Student: The target is a DUF4259 domain-containing protein from Flavobacteriales: MIVEENYIQKAGGDSADNVNLSDIRKAILELSKMDDEHGAFWVGIFGPEIDEVVLEVHKDLTLIGNFDGTAENEIKKVAKNWNEVESNFELLLNGNLTELKKRLKKN

The starting binder is a nanobody, numbered sequentially along its chain: QVKLEESGGGSVQTGGSLRLTCAASGRTVEDLDSGWFRQAPGKEREFVSGIRWKGGRTGYADSVKGRFTISRDNAKNTVDLQMNSLKPEDTAIYYCAAAEKYVRLTRPGFFSYWGQGTQVTVSS

What is the site like?

Tutor: It is a largely acidic set of strands and loops, with aromatic side chains at Tyr7, Trp42 and Phe46. The binder meets it mainly through CDR2 and CDR3. Every structure and outcome here is a computer prediction, not a measurement.

Student: The first round makes Lys101→Gly and Val103→Ala in CDR3. How does it fare?

Tutor: It scores above the start, and both changes stay. Before and after, these positions only graze the target's Gln9 and Trp42, respectively. Binder Lys54 gains packing on the target's Asp17, while binder Thr106 loses it on Ala71. Smaller side chains may help the loop settle.

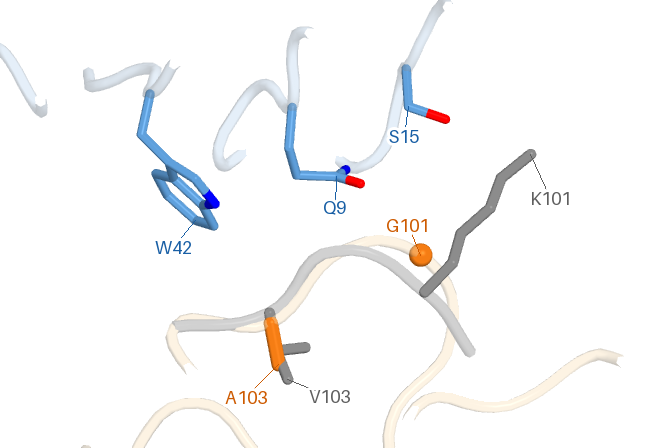
Lys101→Gly and Val103→Ala near target Gln9, Ser15 and Trp42, with old side chains gray, new ones orange and target residues blue. Dashes in these pictures mark polar contacts in a single prediction; a bond that most other predictions lack is treated as absent in the text.

Student: What about Gly101→His with Tyr102→Leu?

Tutor: That scores far below the best design so far, with no reliable pose. Tyr102 packs on the target's Tyr7 and Gln9 and hydrogen-bonds to Asp17, and its backbone bonds to Gln9 and Trp42. Leucine lacks its ring and hydroxyl, though histidine might also crowd the loop.

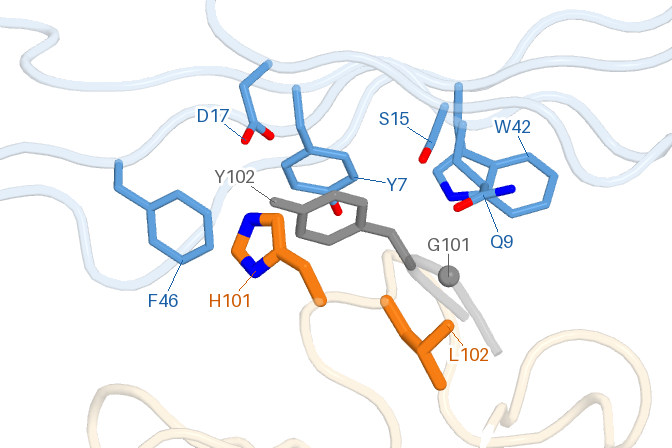
Gly101→His and Tyr102→Leu near target Tyr7, Gln9, Asp17 and Trp42.

Student: And Tyr102→Leu with Arg104→Asp?

Tutor: It also scores far below, and its placement is uncertain. Arg104 lies against the target's Trp42 and Val54 and forms salt bridges with Glu56 and Glu74. Aspartate would probably repel those acids, compounding the loss of tyrosine.

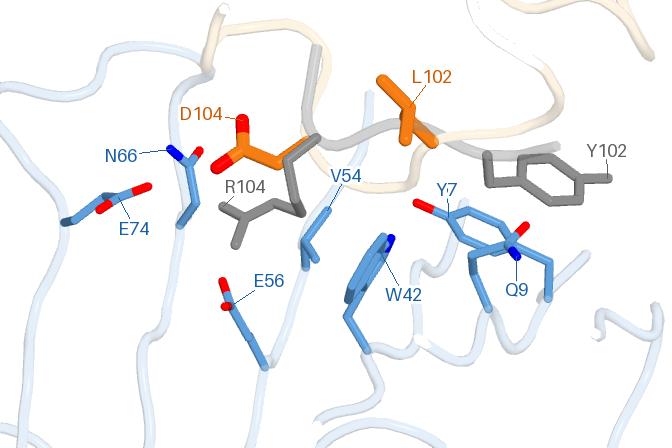
Tyr102→Leu and Arg104→Asp, overlaid on the earlier pose, near target Tyr7, Trp42, Glu56 and Glu74.

Student: Next come Arg52→Tyr in CDR2 and Phe110→Tyr in CDR3.

Tutor: The pair scores far below the best design so far, without a dependable pose. Arg52 hydrogen-bonds to the target's Tyr7 and pairs with Glu52, while Phe110 rests on Trp42. Losing the charge is a plausible cause, but this round cannot separate the changes.

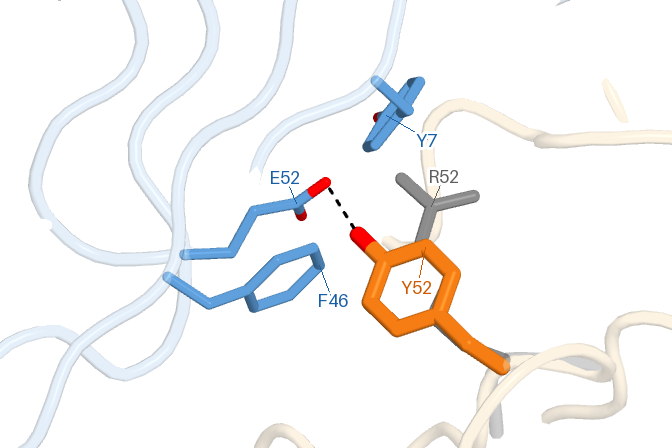
Arg52→Tyr near target Tyr7, Phe46 and Glu52.

Student: How do Trp53→Phe in CDR2 and Phe111→Trp in CDR3 do?

Tutor: Together they score above the best design so far and are carried forward. Neither position holds a steady contact with the target before or after, so the contacts do not explain the gain.

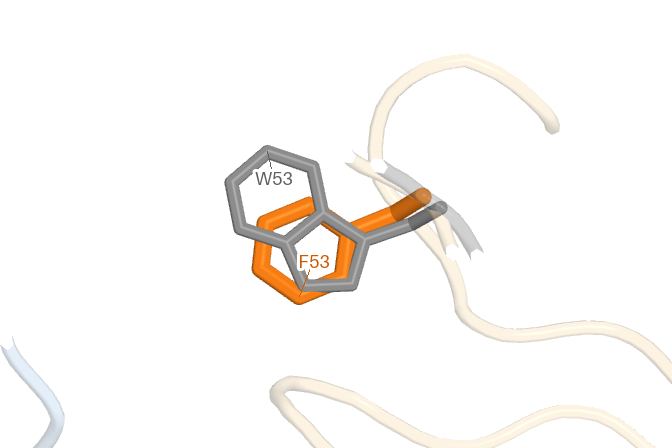
Trp53→Phe, with no target residue close enough to draw.

Student: What happens with Tyr102→Ser and Arg107→Lys in CDR3?

Tutor: They score far below, leaving no trustworthy pose. Lysine keeps the charge with which Arg107 pairs with the target's Glu56 and Glu74. Serine is too small to reproduce tyrosine's packing, making it the likelier cause.

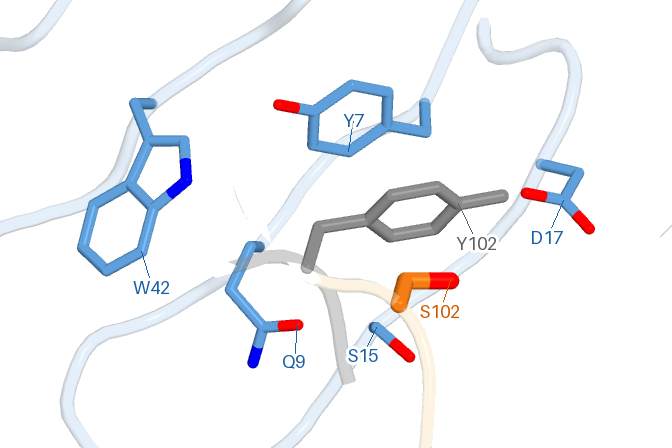
Tyr102→Ser near target Tyr7, Gln9, Asp17 and Trp42.

Student: And Gly59→Pro in CDR2 with Gly101→Ala?

Tutor: This variant scores far below the best design so far. Position 59 shifts its light contact from the target's Thr70 to Asp51 and Glu52, while Ala101 still grazes Gln9. New contacts appear elsewhere, but binder Lys54 stops packing on Asp17. Replacing flexible glycines may strain the backbone.

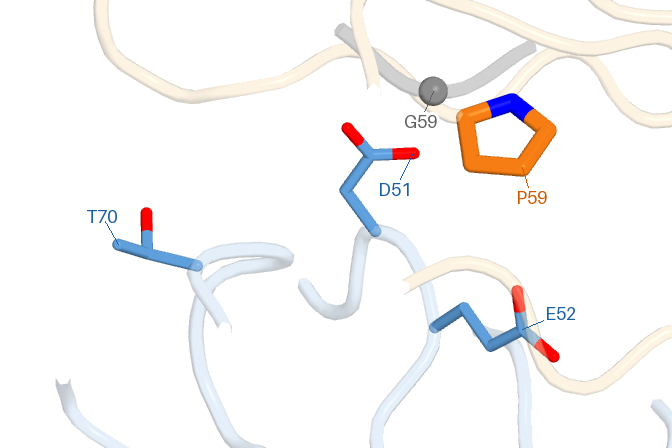
Gly59→Pro near target Asp51, Glu52 and Thr70.

Student: What of Lys54→Arg in CDR2 with Arg107→Asp?

Tutor: Its score is far below. Arg54 preserves the packing and salt bridge with the target's Asp17. Asp107 loses both bridges to Glu56 and Glu74, and putting a negative charge near those acids probably hurts.

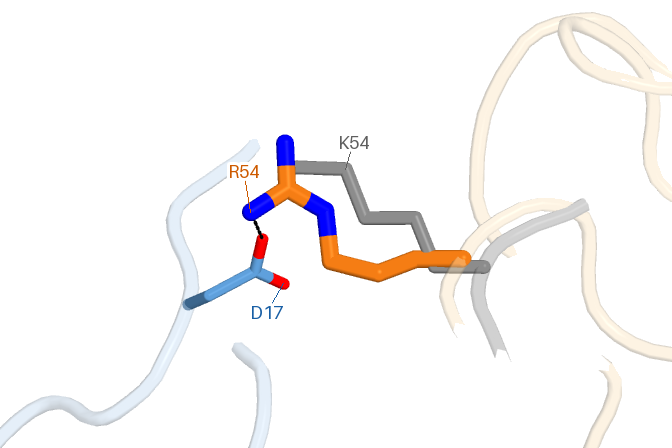
Lys54→Arg beside target Asp17.

Student: Now Leu105→Tyr and Phe110→Tyr, both in CDR3?

Tutor: These score above the best design so far, and both are kept. Tyr110 still packs on the target's Trp42, and its hydroxyl adds a hydrogen bond to Glu56. Tyr105, like leucine, only brushes Glu52. Binder Thr106 gains packing and a hydrogen bond with the target's Glu74, as binder Arg107 loses its bridge there. Since Tyr110 is accommodated here, Arg52→Tyr looks the likelier cause of the earlier drop.

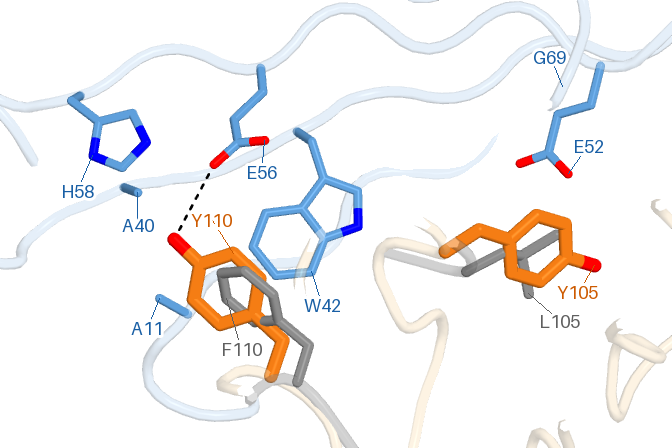
Leu105→Tyr and Phe110→Tyr near target Trp42, Glu52 and Glu56.

Student: How about Tyr105→Gln and Tyr110→Val?

Tutor: That scores below the best design so far. Gln105 makes only glancing contacts. Short, nonpolar valine hardly reaches the target's Trp42 and loses the bond to Glu56, which may explain the decline.

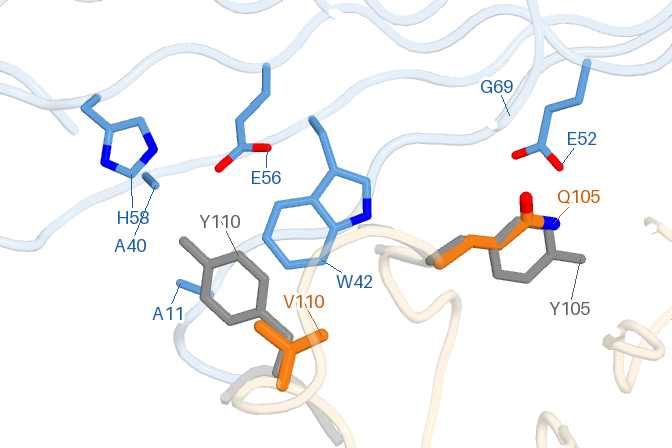
Tyr105→Gln and Tyr110→Val near target Trp42, Glu52 and Glu56.

Student: And Tyr105→Gly with Tyr110→Gln?

Tutor: The design scores far below. Gln110 packs on the target's Trp42 but misses the Glu56 bond, and Gly105 has no steady contact. Glycine might also loosen the loop.

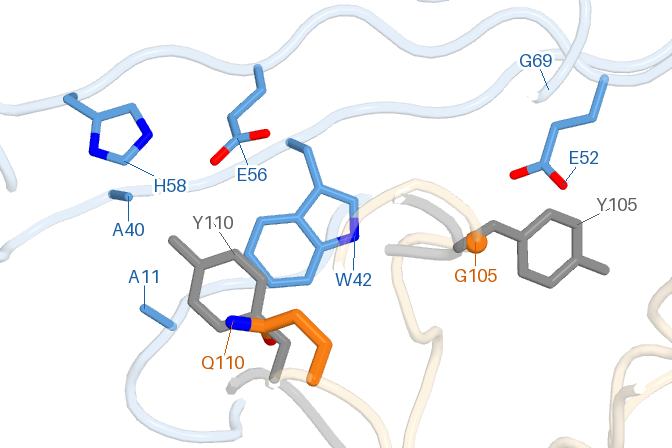
Tyr105→Gly and Tyr110→Gln near target Trp42, Glu52 and Glu56.

Student: What do Thr106→Ser and Arg107→Gln do in CDR3?

Tutor: They score about level with the best design so far and are not adopted. Serine keeps the hydrogen bond to the target's Glu74 and packing on Ala71, but loses packing on Thr70 and Glu74. Arg107 by now only skims the target, as does glutamine, so its charge seems dispensable here.

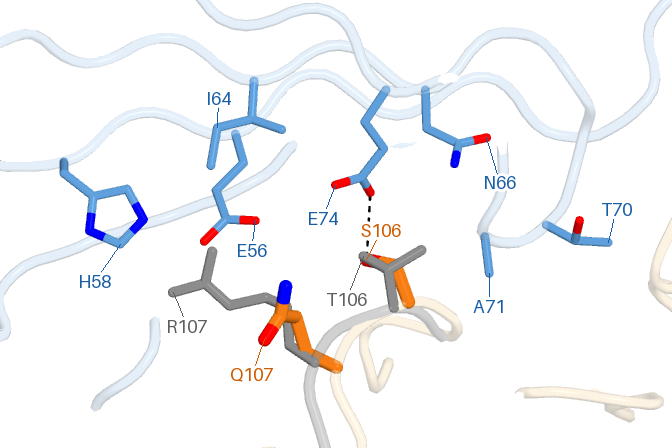
Thr106→Ser and Arg107→Gln near target Glu56, Thr70, Ala71 and Glu74.

Student: What about Tyr110→Phe and Trp111→Phe?

Tutor: Restoring both phenylalanines scores below the best design so far. Phe110 packs on the target's Trp42 but has no hydroxyl for Glu56. Position 111 still lacks steady contact, though it could matter indirectly.

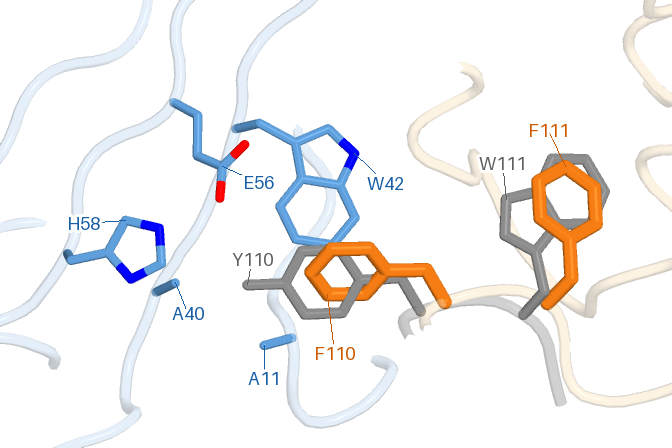
Tyr110→Phe and Trp111→Phe with target Trp42, Glu56 and His58.

Student: And Arg52→Val with Tyr110→Phe?

Tutor: This pairing scores far below. Val52 packs on the target's Phe46 but gives up the Tyr7 hydrogen bond and Glu52 salt bridge, while Phe110 again loses Glu56. The steeper drop than last round suggests that hydrophobic packing cannot replace arginine's polar contacts.

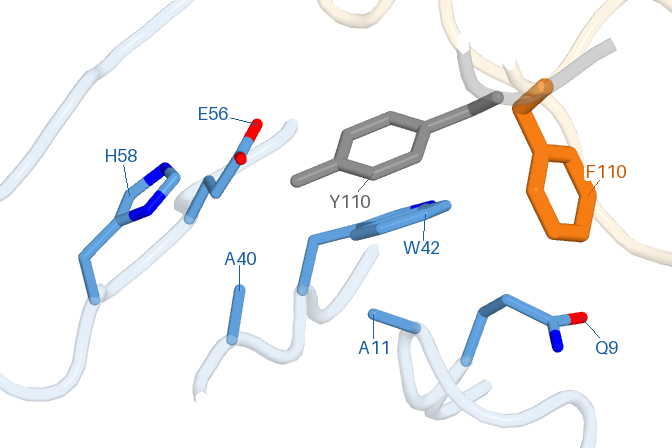
Tyr110→Phe near target Trp42, Glu56 and His58.

Student: How do Tyr102→Gln and Tyr105→Arg fare?

Tutor: They score far below the best design so far. Gln102 retains the packing and backbone bonds but loses the hydrogen bond to the target's Asp17. Arg105 gains packing and a salt bridge with Glu52, so a new charge pair does not guarantee a better design.

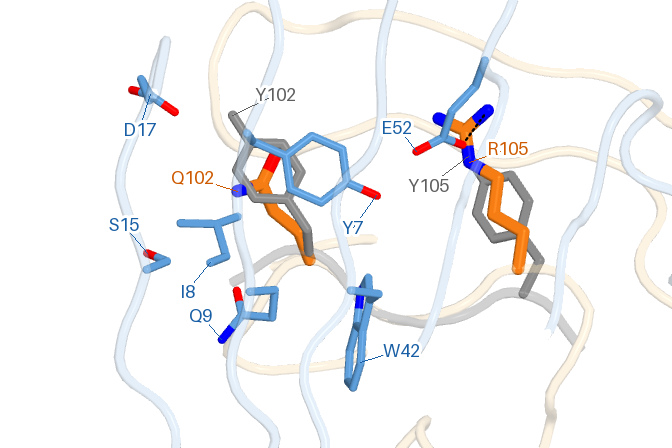
Tyr102→Gln and Tyr105→Arg near target Tyr7, Gln9, Asp17 and Glu52.

Student: What about Arg52→Leu and Arg57→Asp in CDR2?

Tutor: The score falls far below, with no convincing pose. Leucine cannot make Arg52's polar contacts, and aspartate lacks the long chain that Arg57 lays on the target's Phe46. Trading away two positive charges probably suits this acidic surface poorly.

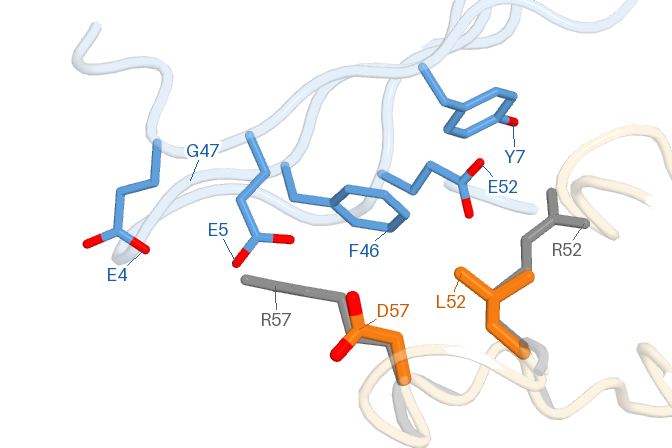
Arg52→Leu and Arg57→Asp, overlaid on the earlier pose, near target Tyr7, Phe46 and Glu52.

Student: And Arg52→Asn with Tyr102→Trp?

Tutor: It scores far below, and the pose is unresolved. Asparagine cannot form a salt bridge with the target's Glu52, and bulkier tryptophan lacks the hydroxyl for Asp17. Either could be responsible.

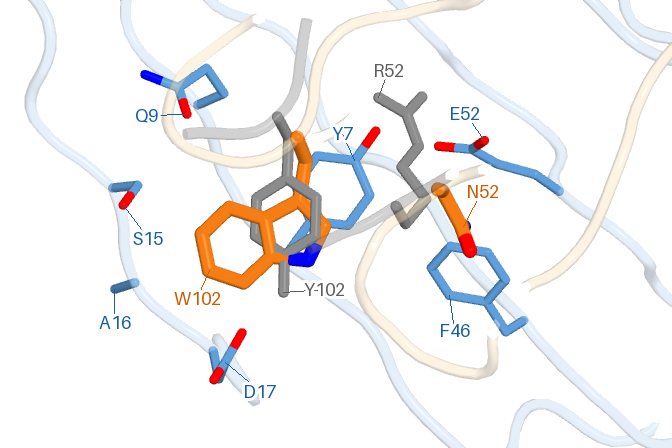
Arg52→Asn and Tyr102→Trp near target Tyr7, Asp17 and Glu52.

Student: What comes of Tyr102→His and Arg104→Ser?

Tutor: They score far below the best design so far. His102 keeps the packing and backbone bonds but not the bond to the target's Asp17. Ser104 still touches Trp42 but loses Val54 and both salt bridges. Both replacements seem too short to reach the acids.

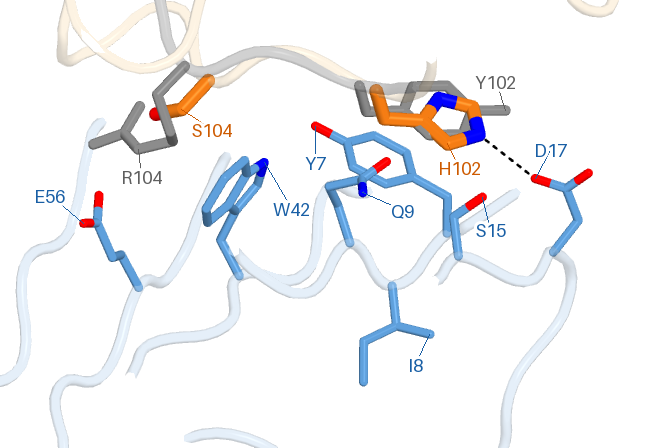
Tyr102→His and Arg104→Ser near target Tyr7, Asp17, Trp42 and Glu56.

Student: And Tyr102→Arg with Tyr110→Val?

Tutor: This scores far below and cannot be placed reliably. Both rings go, along with the hydroxyls for the target's Asp17 and Glu56. Val110 appeared earlier in a milder decline, which points toward Arg102 fitting poorly despite its positive charge.

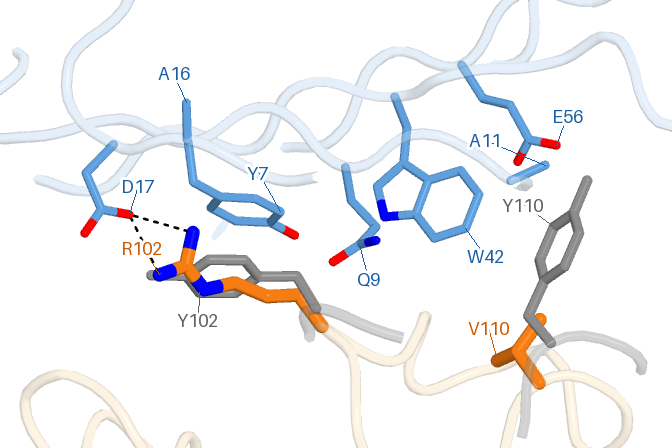
Tyr102→Arg and Tyr110→Val near target Tyr7, Asp17, Trp42 and Glu56.

Student: Which design is best overall?

Tutor: The one carrying Trp53→Phe, Lys101→Gly, Val103→Ala, Leu105→Tyr, Phe110→Tyr and Phe111→Trp. It scores far above the start, with a confidently predicted interface.

Its sequence is: QVKLEESGGGSVQTGGSLRLTCAASGRTVEDLDSGWFRQAPGKEREFVSGIRFKGGRTGYADSVKGRFTISRDNAKNTVDLQMNSLKPEDTAIYYCAAAEGYARYTRPGYWSYWGQGTQVTVSS

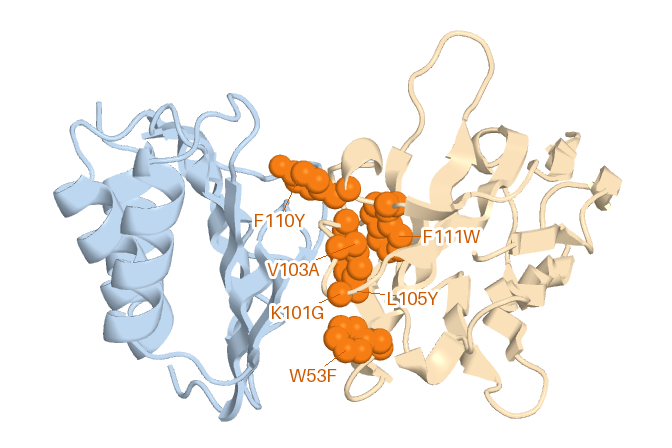
The final complex, with the target pale blue, the binder pale orange and side chains that differ from the start as orange spheres.

Student: So what does this target want from a binder?

Tutor: The predictions favor side chains that both pack and make polar contacts. Binder Tyr102 lies on the target's Tyr7 and Gln9 and bonds to Asp17, while binder Tyr110 lies on Trp42 and bonds to Glu56. They favor long, positive side chains facing the target's acids: Arg52 for Glu52, Lys54 for Asp17, and Arg104 for Glu56 and Glu74. Binder Arg57 covers the target's Phe46, and a small hydroxyl-bearing residue at 106 suits Glu74.

Small residues at binder positions 101 and 103 fare well, and 107 tolerates neutral glutamine. The predictions disfavor replacing Tyr102 or Arg52, adding aspartate at 57, 104 or 107, and possibly proline at 59. Because every round pairs two changes, each single-position preference remains an inference.